The target is a bacterial hemerythrin-like domain-containing protein.

Target sequence: MDANRALDFLYHTHTTLRAQLPAIATGLHRLVHGKATDHAAVALLIGHVTALRCAAEDHFQQEEHYLFPILVECLPEVAGAVNGLLTDHDDMRYLINTLLAALQRIPQEHQAIEEASTCASRYLRLLGDHAEMEEETFFRYAQDHLDPQRLTELGTTLNAARTK

Starting binder sequence: MTLREKYEEAIRGWSPDDDVIFKGQALVVIYLLRRQLGYSLREVKDFFIKVRPDLADEIDELFSPFLV

Modelled complex:
Amino acid sequence: MDANRALDFLYHTHTTLRAQLPAIATGLHRLVHGKATDHAAVALLIGHVTALRCAAEDHFQQEEHYLFPILVECLPEVAGAVNGLLTDHDDMRYLINTLLAALQRIPQEHQAIEEASTCASRYLRLLGDHAEMEEETFFRYAQDHLDPQRLTELGTTLNAARTK
Amino acid sequence: MTLREKYEEAIRGWSPDDDVIFKGQALVVIYLLRRQLGYSLREVKDFFIKVRPDLADEIDELFSPFLV
Repeated sequence: MDANRALDFLYHTHTTLRAQLPAIATGLHRLVHGKATDHAAVALLIGHVTALRCAAEDHFQQEEHYLFPILVECLPEVAGAVNGLLTDHDDMRYLINTLLAALQRIPQEHQAIEEASTCASRYLRLLGDHAEMEEETFFRYAQDHLDPQRLTELGTTLNAARTK
Repeated sequence: MTLREKYEEAIRGWSPDDDVIFKGQALVVIYLLRRQLGYSLREVKDFFIKVRPDLADEIDELFSPFLV
């Protein structure tokens, strides 16, 4: 594996996560501005959010189990900032679980639409800002400061883990 | 004290003597300024240099992989 391309998988995963966001934003817009609650639209939105939660969780675990431990081991100066990134992951887990819980209450509780809209807006903003922070700072720092052998090993490990 | 003033006070205490400690402190503040105050990377760099012009070379080196 080329060391210069070792982190490409993570950039690609971020692109894939970002690609799922418009369907969720559209579904929420319909729900907020609809004349009556469309139960089929709510079910479709739950499906989109569930798929995003699964994809995001897989990505967070790849970073938490493989990327972050290597960064902290090899570049101890990043440890404090990595704790910040881990806090972002936990905040996003809380927000998307709260979003799903609110969506499931909509058939019985119209006020849950506003709660869902608030949680979704916060999640979409945090996911975007978090991914941008990782790409612009941490992936570039790792690419510039990890020796090529460690980068190649990391890239190989990340690719192997994605198949499991 | 505002968050901005709190970060200025932290930056004023930076020492370049231990590179790992300096970079560690700086990377935490980069994260915090971006997350909590919405700064771009260029705004963070400019802010660091404004508070610590005496560390401009060290700050330039730290940001070199970020600002291409």

Every structure and outcome described here is a computational prediction, not a measurement.

What happens when the binder's valine 28, in helix 2, is changed to tryptophan and its leucine 41, in helix 3, to tyrosine?

Result: The variant underperforms the starting design by a wide margin in silico. Val28 rests against the target's Gly80 and Leu41 against its Glu136, but with both enlarged the binder cannot be placed reliably. Crowding is plausible, though this pair cannot show which change matters. The starting design remains the incumbent.

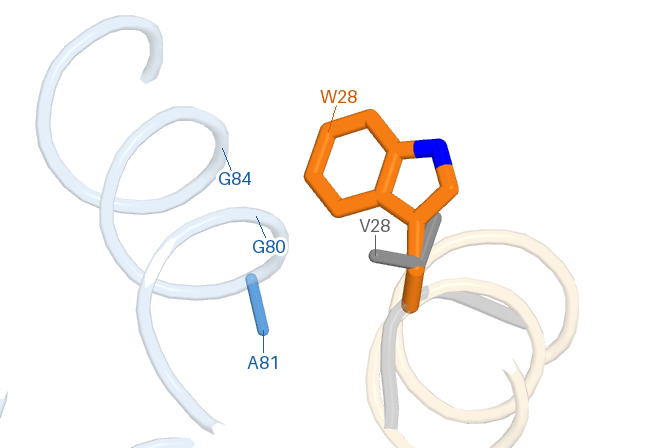
Valine 28 to tryptophan, overlaid on the earlier pose near Gly80, Ala81 and Gly84, with the old side chain gray, the new one orange and target residues blue. These views use one predicted model apiece and draw its polar contacts as dashes; the discussion ignores those that don't recur across predictions.

How does changing arginine 35 to serine, in binder helix 2, affect the design?

Result: The calculation strongly disfavors it. Arg35 forms a salt bridge with the target's Asp88 and lies against Leu126. Serine has neither the charge nor the reach for this, which probably explains why no dependable complex emerges.

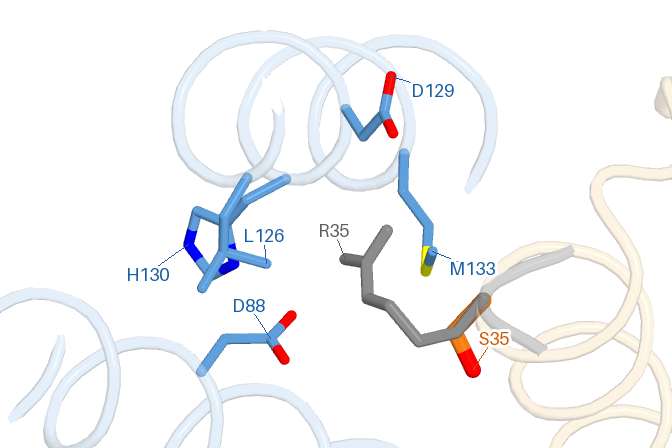
Arginine 35 to serine, with target residues including Asp88 and Leu126.

What follows from changing valine 20 to histidine in the same helix?

Result: The modelled interface deteriorates sharply. Val20 touches the target's Glu77, whereas the variant has no well-defined placement. A larger, more polar ring may fit poorly where the compact valine sits.

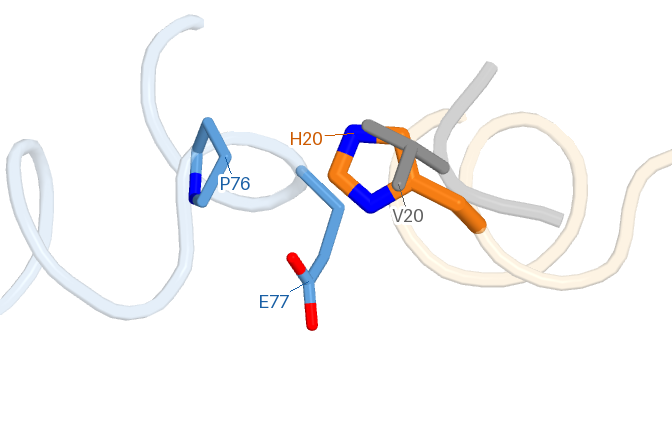
Valine 20 to histidine, beside the target's Pro76 and Glu77.

How does the binder fare with lysine 23 changed to glutamine, about a turn further along?

Result: It falls far below the incumbent in silico. Lys23 also lies against the target's Glu77, and with glutamine the docking becomes uncertain. Lysine's length and positive charge may both suit this acidic neighbor, although the modelled contact is packing rather than a salt bridge.

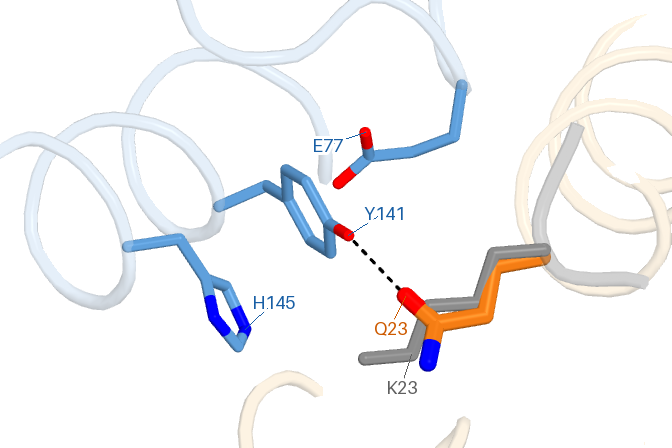
Lysine 23 to glutamine, with the target's Glu77, Tyr141 and His145.

What does changing the binder's leucine 41 to tyrosine do by itself?

Result: This variant is heavily disfavored by the calculation. Where Leu41 meets the target's Glu136 in the incumbent, tyrosine yields no trustworthy complex, perhaps because its rigid ring is hard to accommodate. This change alone is enough for a large decline, so the first variant leaves the effect of Trp28 unresolved.

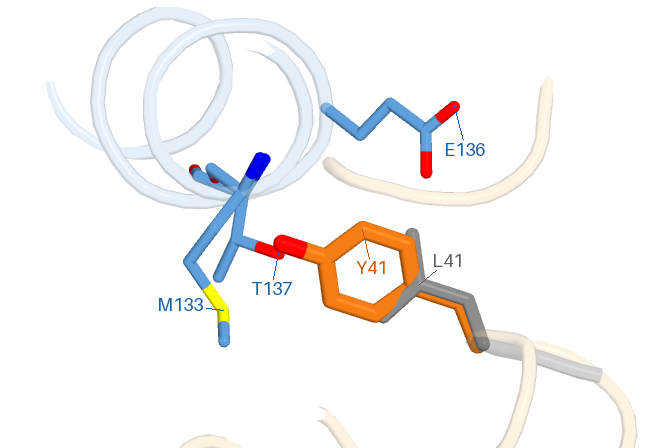
Leucine 41 to tyrosine, overlaid on the earlier pose near the target's Met133, Glu136 and Thr137.

What is the effect of changing alanine 10 to glutamine in binder helix 1?

Result: The variant outperforms the incumbent in silico and takes its place. Neither residue makes a lasting contact with the target, so the contacts do not explain the gain. Gln10 is carried forward.

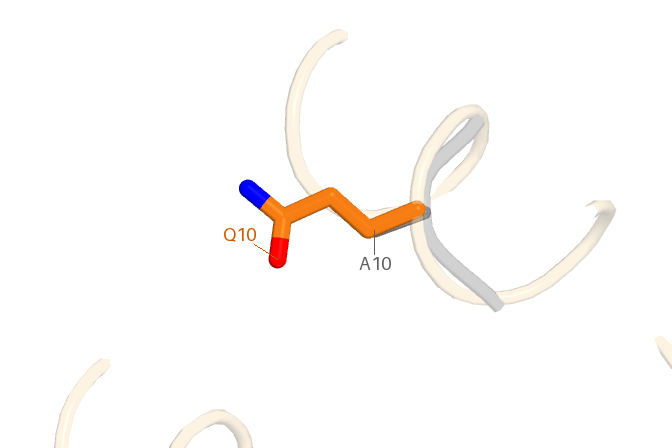
Alanine 10 to glutamine, with no target residue close enough to draw.

How does changing phenylalanine 66 to tryptophan, in binder helix 4, compare?

Result: The modelled interface deteriorates. Phe66 nestles against the target's Thr137 and Tyr141, with a backbone hydrogen bond to Arg140. Trp66 touches all three and hydrogen-bonds to the backbone of Thr137. Elsewhere, the binder's Arg35 reaches the target's Met133, while its Pro65 gains contact with His145 and a backbone hydrogen bond to Arg140. These additions do not account for the decline, though the larger ring may fit less comfortably.

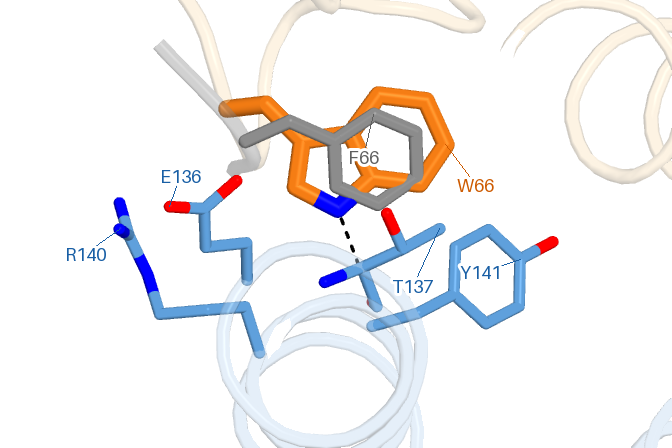
Phenylalanine 66 to tryptophan, with the target's Glu136, Thr137, Arg140 and Tyr141.

What happens when the neighboring proline 65 is changed to tyrosine?

Result: The calculation disfavors it by a large margin. Pro65 touches the target's Asp144, and Tyr65 keeps that contact while adding His145. The contacts offer no explanation, but proline's constraint on the backbone may help shape this end of the binder.

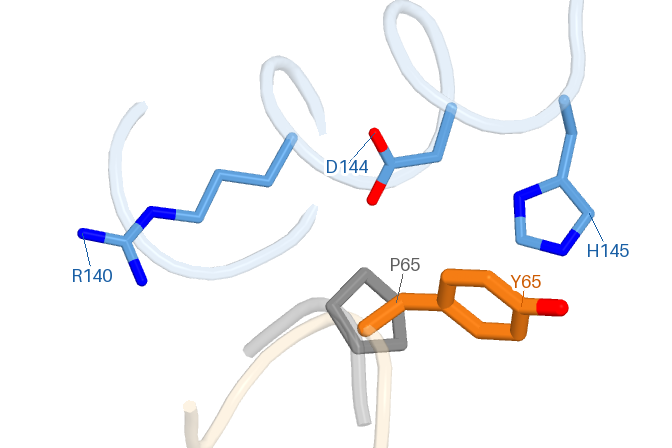
Proline 65 to tyrosine, with the target's Arg140, Asp144 and His145.

How does the design respond to changing arginine 34 to histidine and arginine 35 to leucine, both in helix 2?

Result: It underperforms severely in silico. The binder's Arg34 and Arg35 form salt bridges with the target's Glu136 and Asp88, respectively, and the variant finds no convincing placement. Leucine is uncharged and histidine mostly so, making lost charge pairing a likely cause, although their separate effects are unknown.

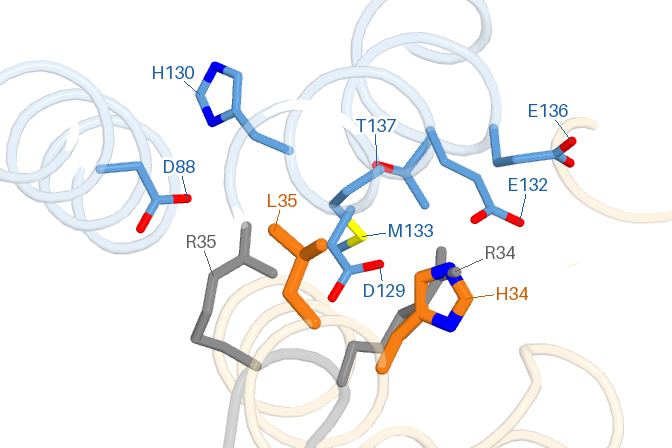
Arginine 34 to histidine and arginine 35 to leucine, with target residues including Asp88, Glu132 and Glu136.

What comes of changing glutamine 36 to glycine, also in binder helix 2?

Result: The modelled interface deteriorates greatly. Neither residue consistently touches the target, so any explanation is indirect. Glycine tends to destabilize helices and could loosen the segment that presents the binder's Arg34 and Arg35.

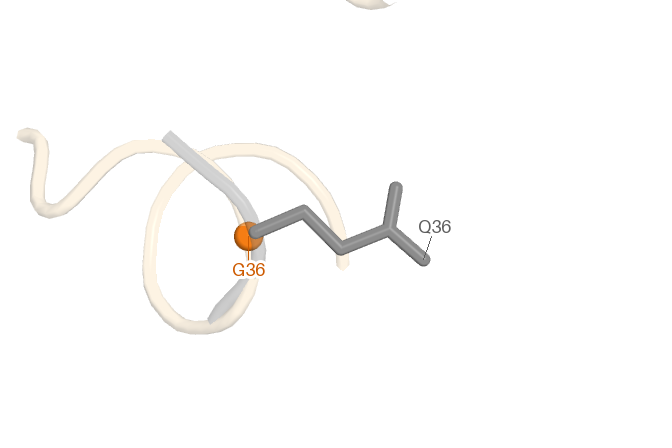
Glutamine 36 to glycine, with no target residue near enough to show.

What if the binder's leucine 41 is changed to isoleucine and its phenylalanine 66 to tyrosine?

Result: The pair is strongly disfavored by the calculation. In the incumbent, Leu41 meets the target's Glu136 and Phe66 meets Thr137, Arg140 and Tyr141, but the variant's position cannot be resolved. Shifted branching or an added hydroxyl could disturb the fit, and neither can be singled out.

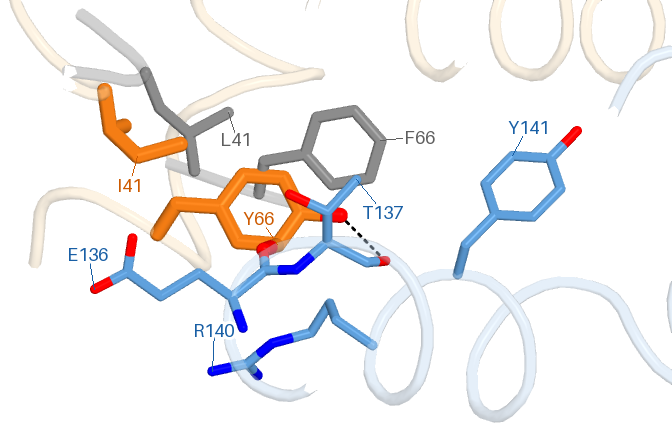
Leucine 41 to isoleucine and phenylalanine 66 to tyrosine, with the target's Glu136, Thr137, Arg140 and Tyr141.

How does changing leucine 27 to serine, in binder helix 2, turn out?

Result: The variant trails the incumbent by a wide margin in silico. Leu27 sits against the target's Glu77 and Val78, while serine gives no reliable complex. A small polar side chain probably leaves too little hydrophobic surface here.

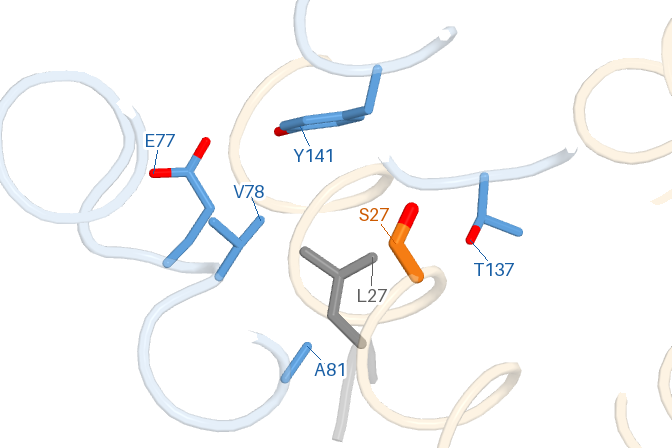
Leucine 27 to serine, with target residues including Glu77, Val78 and Tyr141.

What happens with leucine 27 changed to phenylalanine and aspartate 60, in binder helix 4, to glutamate?

Result: The modelled interface improves. Phe27 keeps leucine's contacts with the target's Glu77 and Val78 and extends to Thr137 and Tyr141. The binder's Arg34 also gains a salt bridge with Glu132, while position 60 has no persistent target contact before or after. Fuller hydrophobic packing would fit both this result and the serine one, but neither change is tested alone. Both pass into the new incumbent.

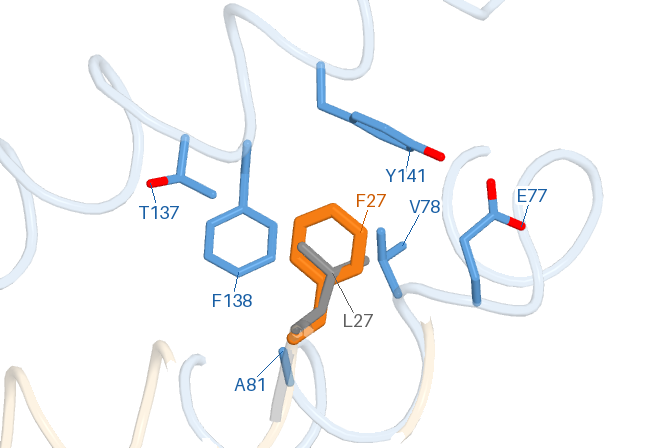
Leucine 27 to phenylalanine, with target residues including Val78, Thr137, Phe138 and Tyr141.

How does changing alanine 26 to methionine, in binder helix 2, play out?

Result: The calculation favors it, and this variant becomes the incumbent. Neither residue steadily engages the target. However, the neighboring Phe27 now reaches the target's Phe138, while the binder's Leu41 loses contact with Glu136. Methionine may adjust packing within the binder and so seat Phe27 better.

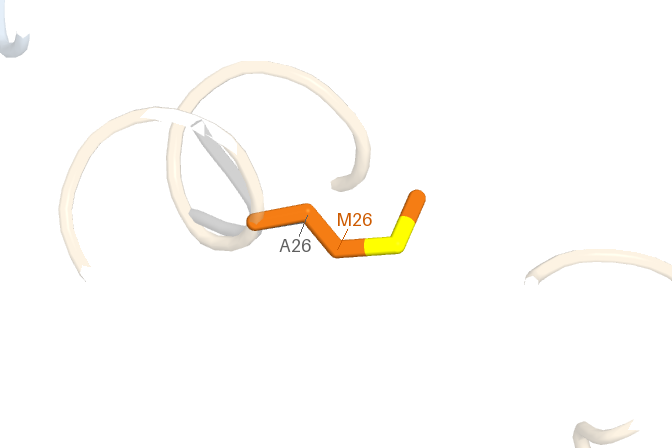
Alanine 26 to methionine, with no target residue within drawing range.

What does changing the binder's phenylalanine 66 to histidine do?

Result: The variant underperforms in silico. Phe66 lies against the target's Thr137, Arg140 and Tyr141, but His66 holds no stable contact. The binder's Tyr31 also loses touch with Leu85, and Arg34 loses its salt bridge with Glu136. New hydrogen bonds, from Arg34 to the backbone of Asp129 and from the binder's Leu62 backbone to Arg140, evidently do not compensate, nor does Leu41's return to Glu136. Taken with the tryptophan result, this suggests the site prefers a nonpolar ring of phenylalanine's size.

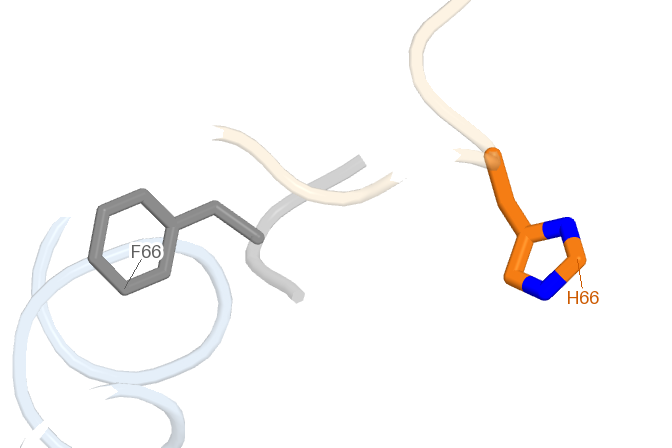
Phenylalanine 66 to histidine, with the old binder overlaid on the new pose and no target residue close enough to draw.

How does the binder fare with arginine 35 changed to glutamate?

Result: The modelled interface deteriorates steeply. Arg35 pairs with the target's Asp88 and touches Leu126, whereas Glu35 puts a negative charge beside Asp88. The binder's Phe27 loses contact with Phe138 and its Phe66 with Arg140, although Leu41 regains Glu136. Repulsion probably adds to the loss of the salt bridge, which no replacement tried at this position can form.

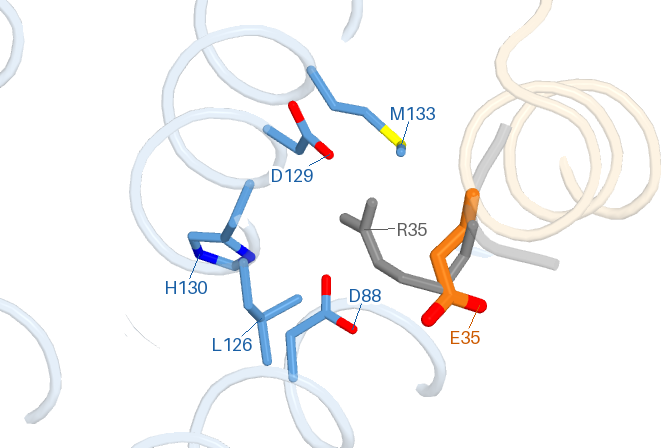
Arginine 35 to glutamate, with target residues including Asp88, Leu126 and Asp129.

The best design overall carries alanine 10 to glutamine, alanine 26 to methionine, leucine 27 to phenylalanine and aspartate 60 to glutamate. It far outperforms the starting design in silico, and its interface is predicted with confidence.

Final binder sequence: MTLREKYEEQIRGWSPDDDVIFKGQMFVVIYLLRRQLGYSLREVKDFFIKVRPDLADEIEELFSPFLV

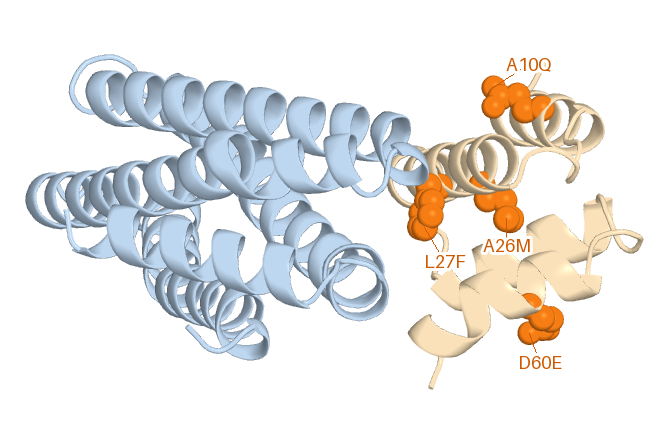
The whole final complex, with the target pale blue, the binder pale orange and side chains that differ from the start shown as orange spheres.

Against this helical site, the predictions favor an interface carried by binder helix 2 together with Phe66. Position 27 suits a large hydrophobic side chain, with phenylalanine spanning the target's Glu77, Val78, Thr137, Phe138 and Tyr141. Position 66 favors phenylalanine over tryptophan or histidine against Thr137, Arg140 and Tyr141. Long, positive side chains suit the acidic residues: the binder's Arg35 pairs with Asp88, Arg34 pairs with Glu132 and Glu136, and Lys23 lies against Glu77.

The compact Val20 fits beside the target's Pro76 and Glu77, and Val28 over Gly80. The binder's Tyr31, never varied, rests on Gly84, Leu85, Asp88 and Met133, hydrogen-bonding to Asp88 and the backbone of Gly84. Away from direct contact, the calculation favors Gln10 and Met26 in the binder. It disfavors removing or reversing the charge at 35, as well as histidine at 20, glutamine at 23, serine at 27, glycine at 36 and tyrosine at 41 or 65, and it does not reliably reward extra contacts.